Designing a minibinder against peptide deformylase

Peptide deformylase removes the formyl group from the start of newly made bacterial proteins. The target here came from Planctomycetota, and its site combined strands, loops and helices. Nothing was tested in the lab: every structure and outcome is a computed prediction.

The target sequence: MLLEIAQMGQPVLRAVGGEVDVETIRTPEFQAFLDSMIETMHEGHGIGLAAPQVFKSSRIFVANIMPMPTEKSDGGVEVFINPKILGFSEEASGTWEGCLSIEGILVYVTRPLGIQVEYLDRHAEQKSMVIEGYAARVFQHEFDHLDGILTLDRAEDTRDIIIATELDAAQEDRRRRAQASDEEEDA

The starting binder, 65 residues long: MDDFKWEEFEAKSNEYALRILKEIASKFNDELGSLSEEEMKAIAADREAFNEFMNKFQAKGYYYI

The predicted pose of the binder on its target:
Amino acid sequence: MLLEIAQMGQPVLRAVGGEVDVETIRTPEFQAFLDSMIETMHEGHGIGLAAPQVFKSSRIFVANIMPMPTEKSDGGVEVFINPKILGFSEEASGTWEGCLSIEGILVYVTRPLGIQVEYLDRHAEQKSMVIEGYAARVFQHEFDHLDGILTLDRAEDTRDIIIATELDAAQEDRRRRAQASDEEEDA
Amino acid sequence: MDDFKWEEFEAKSNEYALRILKEIASKFNDELGSLSEEEMKAIAADREAFNEFMNKFQAKGYYYI
Repeated sequence: MLLEIAQMGQPVLRAVGGEVDVETIRTPEFQAFLDSMIETMHEGHGIGLAAPQVFKSSRIFVANIMPMPTEKSDGGVEVFINPKILGFSEEASGTWEGCLSIEGILVYVTRPLGIQVEYLDRHAEQKSMVIEGYAARVFQHEFDHLDGILTLDRAEDTRDIIIATELDAAQEDRRRRAQASDEEEDA
Repeated sequence: MDDFKWEEFEAKSNEYALRILKEIASKFNDELGSLSEEEMKAIAADREAFNEFMNKFQAKGYYYI
């Protein structure tokens, strides 16, 4: 069943999601909700989707970030229940992020390139892993939703928030600003 | 961190990037449709190049994170 996706301005996107009672995970109702989230993520062309984005203030997200399919996943999609980030790499990089709850907007966000995480999967089994690169960015984006944090909150400057169709101009301006800064340091 | 293998993690990150590029090409039949397998592998291994493609697809509404 496709779920409605909350748009920025909805109060649920700003709430801190409640921890999931582990005993509820294996119930048919909970499993049906997870299937609906995954279907909704795919239909919306999301690499990830967090439960607050479908009006459920719970510490749940789904994300297409696994390098190899498993028998317990839909392709590369994994379910993350009560996730925790245990550590961050020192190395970070920036790029533009779009969000299903903020249509037509991209935000330039700098994030650690690597993270160490723990979570419960859809079978209530404890998992841990180290995630790097774009998959780590997706995990952190979805994790932020569980704390009521939107990509806009991660912008360091309002120039890092753009209308998506203006990407080429914004990238040229960013490159120009970086070049000017390097020339000042060298001088 | 004795069991931490940077080379193994880098290879898995590149595999993921390649899988996502192929998914986009199969779904949207756009600019990626003209790329060879070797070109997609090269993009997947280059964080800046990969990000540039993903930014363009997010700007077009093909993907969100």

The binder's first helix ran past target V130, E132 and N64. Its third helix lay against target T95, W96 and Y134, and its tail reached between I47 and G98. Each trial altered the working design, the best found up to that point.

The first trial, R19→Y in the binder's first helix, ranked higher. Arginine had hydrogen bonded to target N64 and the M66 backbone. Tyrosine kept a bond to N64, made another to the G76 backbone and rested against N64 and P67, although binder E23 lost its own bond to N64. A ring with a polar tip probably suited this mix of proline surface and hydrogen bond partners. The change was kept.

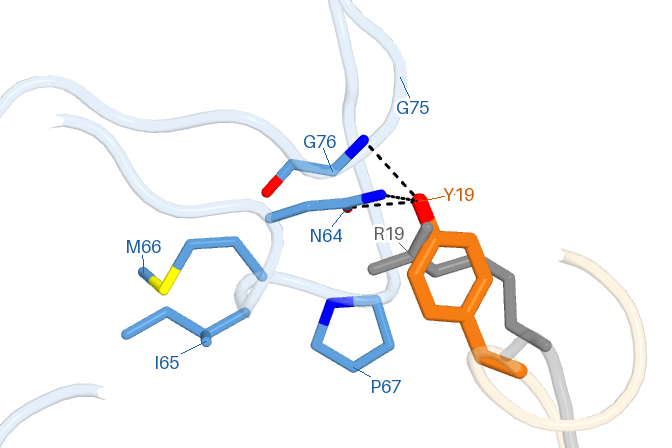
R19→Y beside target N64, M66, P67 and G76, with the old side chain gray, the new one orange and target residues blue. Only one of the repeated predictions is pictured each time, with dashes for its possible hydrogen bonds; the text counts only contacts that most of the models share.

K5→E, in the binder's opening loop, ranked lower. Neither residue had a lasting contact with the target, but binder F4 lost target S89 and G114, and binder W6 lost L113. The charge reversal may have acted indirectly, by shifting these neighbours.

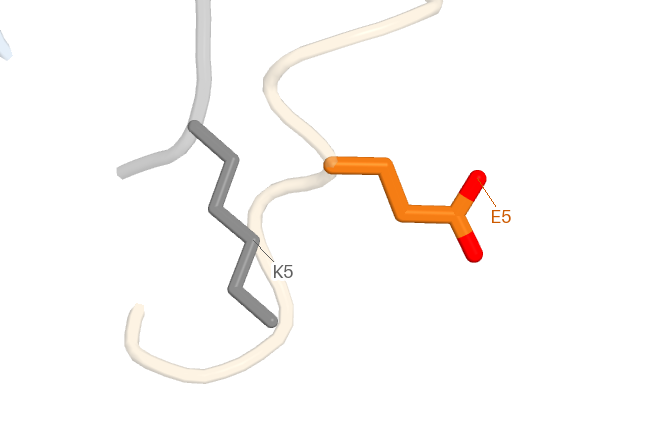
K5→E, with the old binder overlaid on the new pose and no target residue near enough to draw.

With K5→R, the design also ranked lower. Arginine preserved the charge and likewise found no steady partner. Binder W6 gained target S89, while M1 lost G87 and F88, and F4 lost G114. Charge alone could not explain the preference for lysine, so K5 stayed without a clear reason from its own contacts.

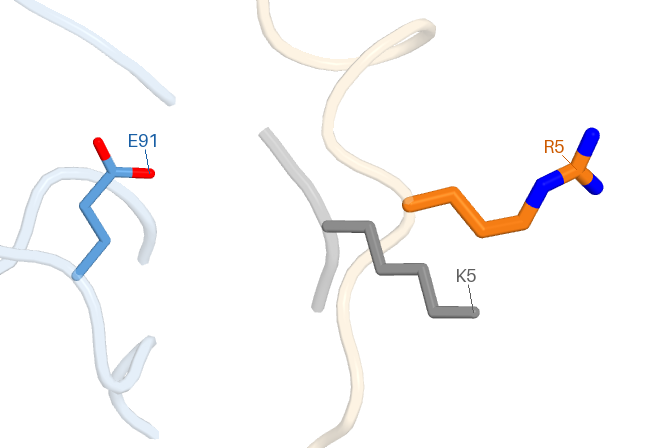
K5→R near target E91.

The pair M1→L and N55→I ranked far lower. At the binder's tip, leucine covered much the same target strands as methionine, trading G87 for S89. In the third helix, isoleucine retained target W96 and L167 but could not make asparagine's hydrogen bond to T95, and binder Q58 lost target L106. These modest shifts did not readily explain so large a drop, and either change could have been responsible.

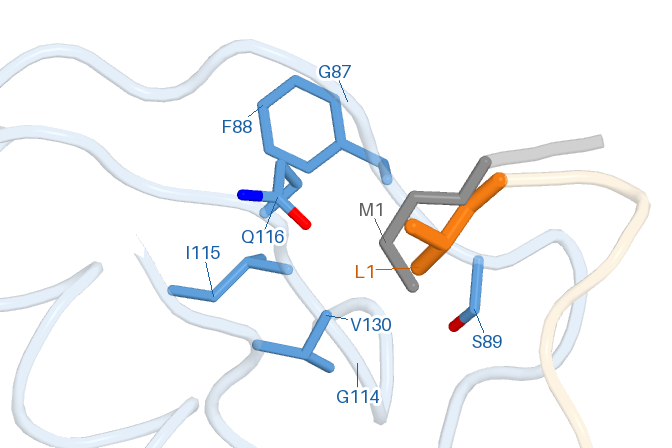
M1→L beside target G87, F88, S89 and G114 to Q116.

Next came D2→F in the opening loop, which ranked higher. Aspartate had made no steady contact. Phenylalanine spread across target G87, F88, S89, G114, I115, Q116 and V130, displacing binder M1 from G87 and F88. Binder F4 also gained L113 and E132, and the W6 backbone bonded to target E91. Glycines leave a strand's surface open, which probably let the flat ring settle close. F2 joined the working design.

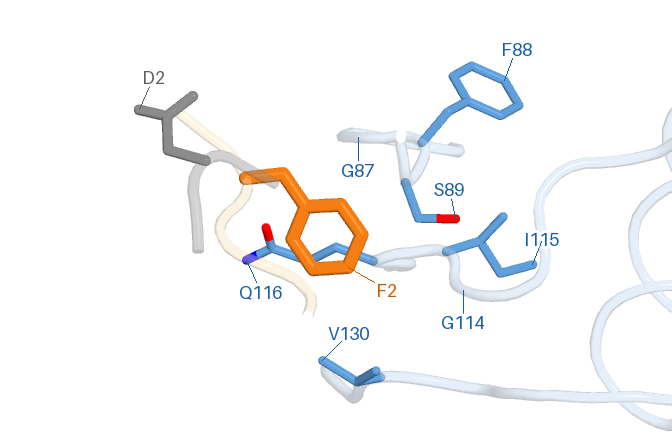
D2→F beside target G87 to S89, G114 to Q116, and V130.

Combining F2→N with K12→T ranked far lower. The small, polar asparagine only grazed target Q116, giving up the ring's broad footprint. In the first helix, lysine had formed a salt bridge with target E132 and a hydrogen bond to the V130 backbone, whereas threonine merely brushed P67. Both losses plausibly mattered, but their shares could not be separated.

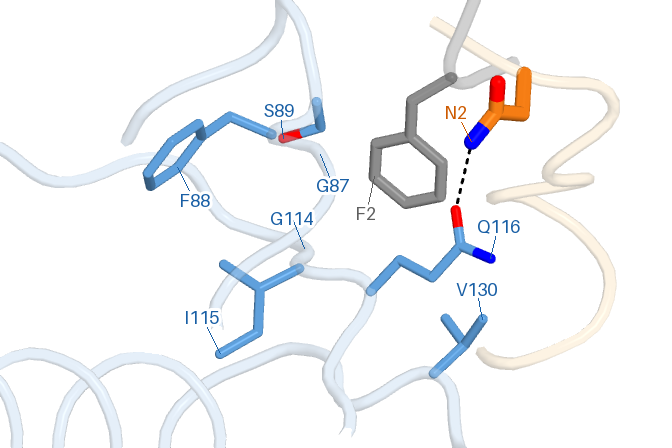
F2→N beside target G87 to S89, G114 to Q116, and V130.

F4→S together with Y62→F ranked far lower too. Binder F4 had lain across target S89, L113, G114, V130 and E132. Serine held none of them, and binder F2 lost part of its patch. In the tail, phenylalanine sat more fully against target H45 than tyrosine had. The contacts pointed toward position 4, though the pairing left that uncertain.

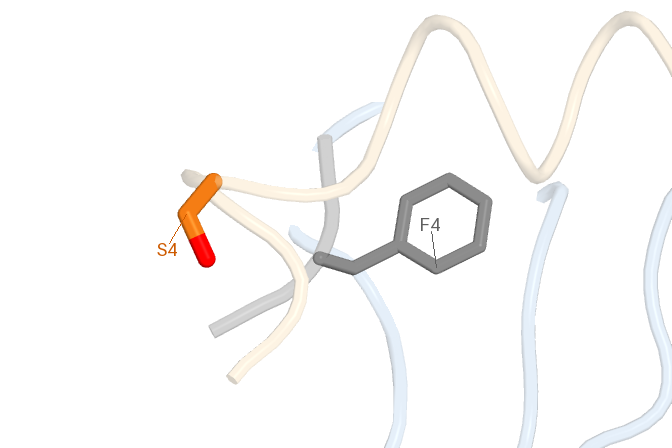
F4→S, with the old binder overlaid on the new pose and no target residue near enough to draw.

A trial of F4→H and Y62→T ranked far lower. Histidine, though aromatic, is smaller and more polar than phenylalanine, and it made no lasting contact. Binder K12 also lost its bond to the target's V130 backbone. Threonine skimmed target H45 much as tyrosine had, so the visible losses again lay around position 4.

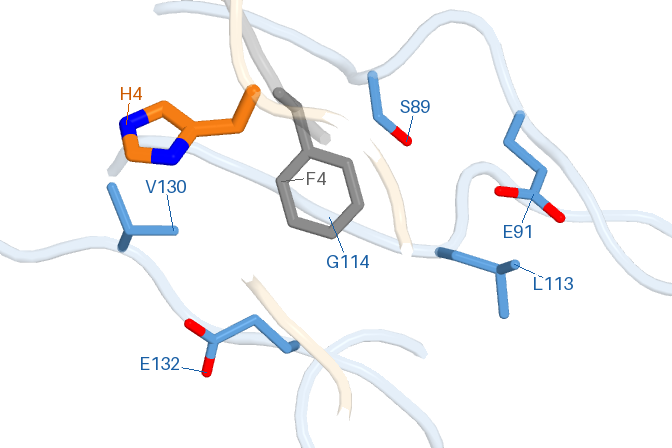
F4→H near target S89, L113, G114, V130 and E132.

On its own, F4→D ranked lower. Aspartate left the phenylalanine's patch, and binder W6 lost target E91, L113 and G133. New contacts, including binder F9 with target G114, did not compensate. This isolated a cost at position 4, probably because a small charged group could not cover the nonpolar surface of L113 and V130.

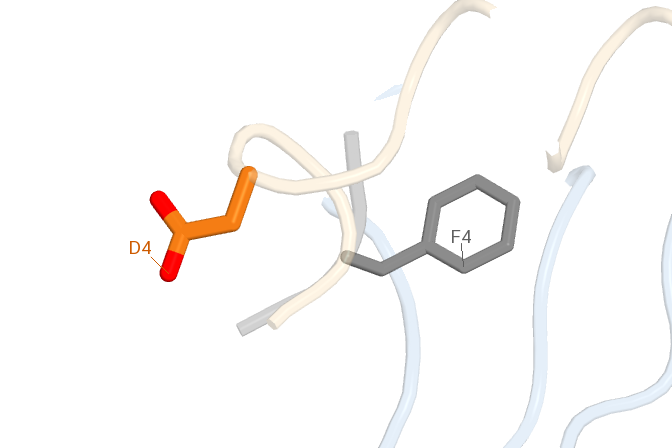
F4→D, with the old binder overlaid on the new pose and no target residue near enough to draw.

I65→Q, at the end of the binder's tail, left the ranking about the same. Isoleucine had nestled among target I47, E97, Y134, R137, V138 and H141, its backbone bonded to G98. Glutamine lost I47 and R137 but added hydrogen bonds to Y134 and the G48 and G98 backbones, while binder Q58 exchanged its bonds to W96 and G98 for one to Y134. The polar gains seemed to balance the losses, and I65 stayed.

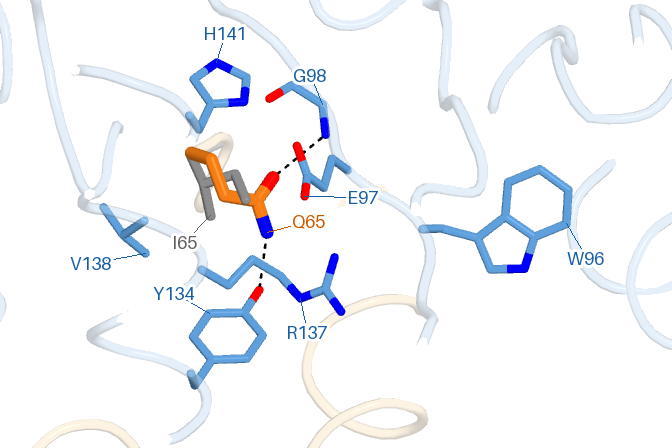
I65→Q among target E97, G98, Y134, R137, V138 and H141.

The ranking was also about level after E23→Q in the first helix. Glutamate had only just reached target N64, whereas glutamine hydrogen bonded to it. Binder Y19 meanwhile fitted less closely against G76. The added bond brought no net gain, and the change was not kept.

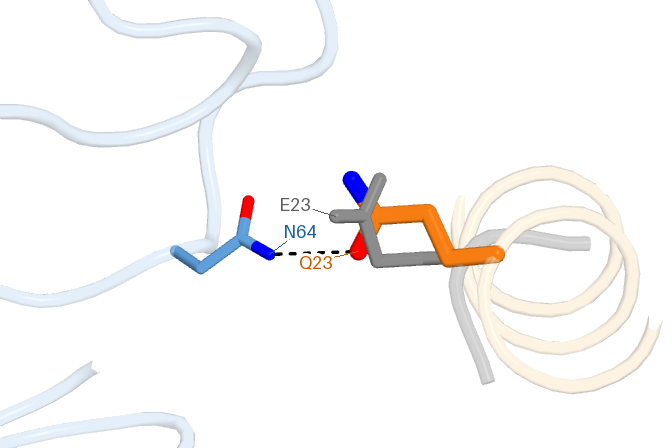
E23→Q beside target N64.

W6→Y with N51→S ranked about the same as the working design. At the start of the first helix, tyrosine preserved the backbone bond to target E91 and the contact with L113, but lost G133. In the third helix, serine hydrogen bonded to target T95, which asparagine had simply leaned against. Both may have been tolerated, or their effects may have cancelled. Neither was adopted.

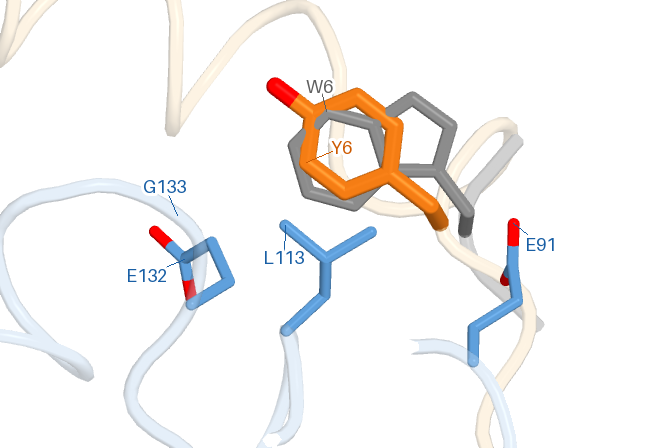
W6→Y near target E91, L113, E132 and G133.

A59→W, in the third helix, ranked lower. Alanine had touched target A164 and L167. Tryptophan kept both, reached T165 and hydrogen bonded to the A164 and T165 backbones. The added contacts did not explain the drop, although fitting so bulky a ring may have carried a cost.

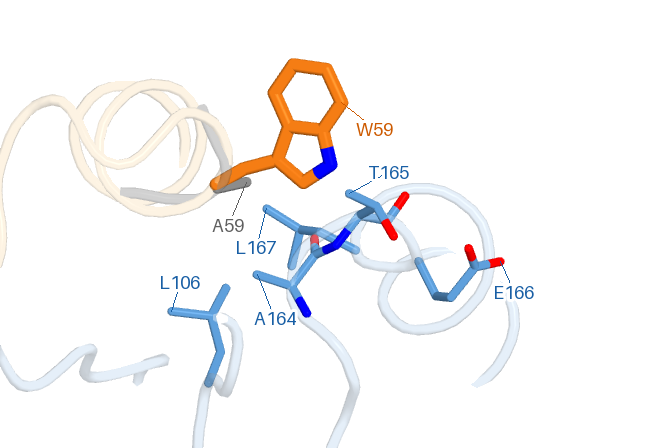
A59→W beside target L106 and A164 to L167.

Making W6→A and R47→N together ranked far lower. Binder W6 and R47, the latter in the third helix, had both rested on target L113, and neither shorter replacement held any contact. Binder F4 lost L113 as well, and F2 lost G114 and I115. Although binder F9 picked up L113, the cluster around it appeared to have loosened, with neither change singled out.

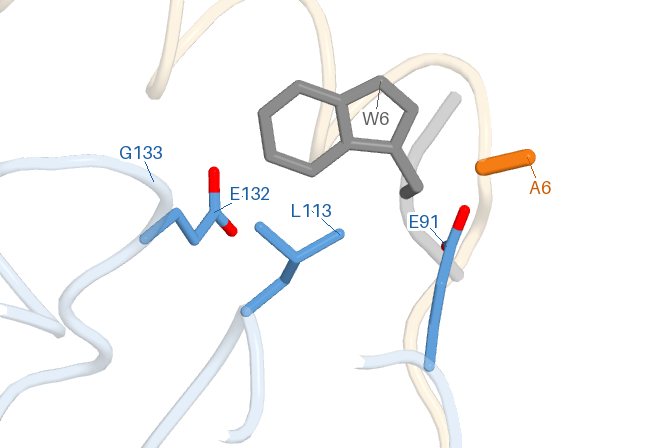
W6→A near target E91, L113, E132 and G133.

The combination of F9→Y and N55→A ranked higher. In the first helix, tyrosine lay against target V130 and E132 just as phenylalanine had. Alanine stayed against target W96 but gave up the hydrogen bond to T95, and binder K12 lost its bond to V130. The contacts did not account for the gain. Alanine's preference for helices may have helped, as may a hydroxyl near polar surface, but neither change was tried alone. Both were carried forward.

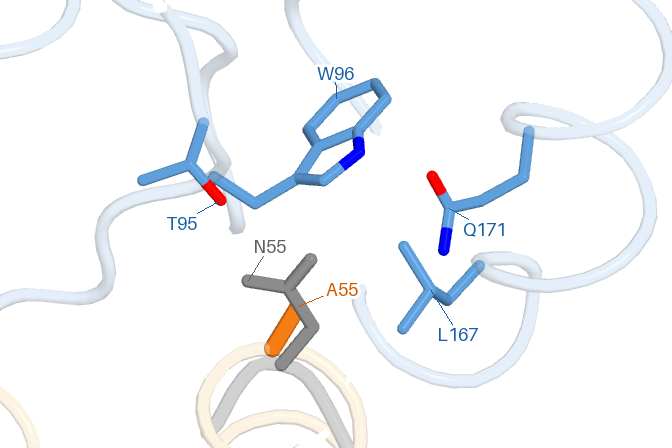
N55→A near target T95, W96, L167 and Q171.

F4→P ranked far lower. Proline kept none of the phenylalanine's contacts, binder F2 lost target G87 and I115, and W6 lost G133. As with the other replacements here, removing the large nonpolar ring seemed to unsettle its neighbours, and proline's constrained backbone may have added to the cost.

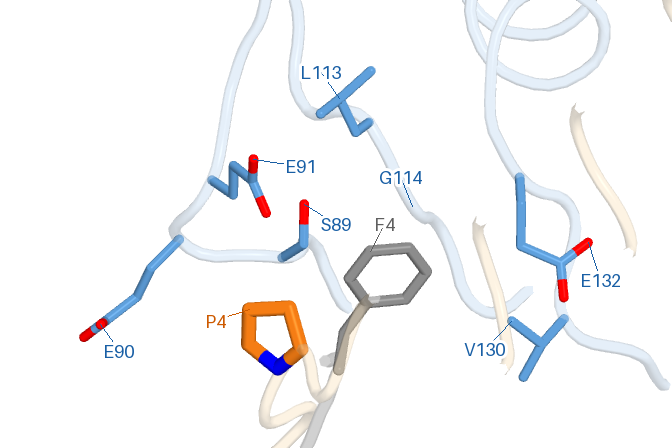
F4→P near target S89, E91, L113, G114, V130 and E132.

Y62→L with I65→M made little difference to the ranking. Leucine met target H45 as tyrosine had, and methionine reproduced isoleucine's contacts, including the backbone bond to G98. The tail apparently accepted these nonpolar substitutes, and the working design stood.

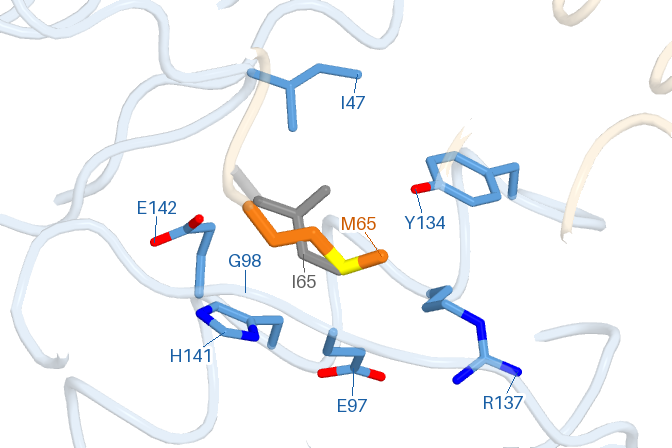
I65→M among target I47, E97, G98, Y134, R137 and H141.

The best design overall carried D2→F, F9→Y, R19→Y and N55→A. It ranked far higher than the start, and its interface was predicted with confidence.

Its sequence: MFDFKWEEYEAKSNEYALYILKEIASKFNDELGSLSEEEMKAIAADREAFNEFMAKFQAKGYYYI

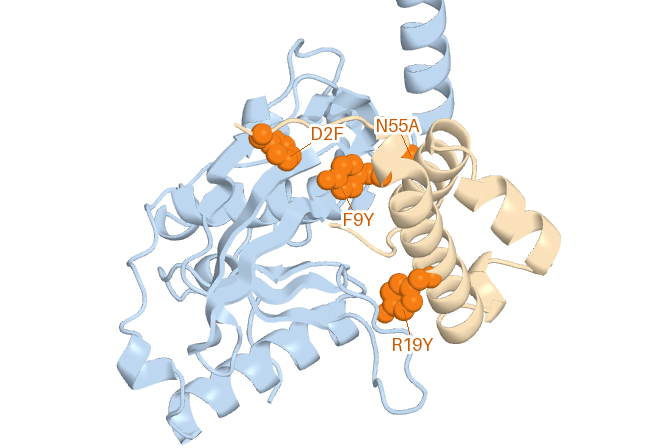
The final complex, with the target pale blue, the binder pale orange and the side chains that differ from the start as orange spheres.

The predictions favor large nonpolar rings at binder positions 2 and 4, covering the target's strands around S89, G114 and V130, with another aromatic at position 6 against L113. Along the first helix, they favor tyrosine at 19 beside target N64 and P67. Binder K12 paired with target E132 and Y16 lay against Y134, though neither was tested alone. Y9 and A55 were favored as a pair. The tail held target H45, I47 and G98 through backbone hydrogen bonds, and position 65 accepted isoleucine, glutamine or, in a paired change, methionine.

For predicted binding, the changes to avoid are small or polar residues or proline at position 4, glutamate or arginine in place of K5, and tryptophan at 59. The pairs that removed F2 with K12, removed W6 with R47, or introduced L1 with I55 were also strongly disfavored. Covering the target's open strand surface appeared to count for more than simply adding hydrogen bonds.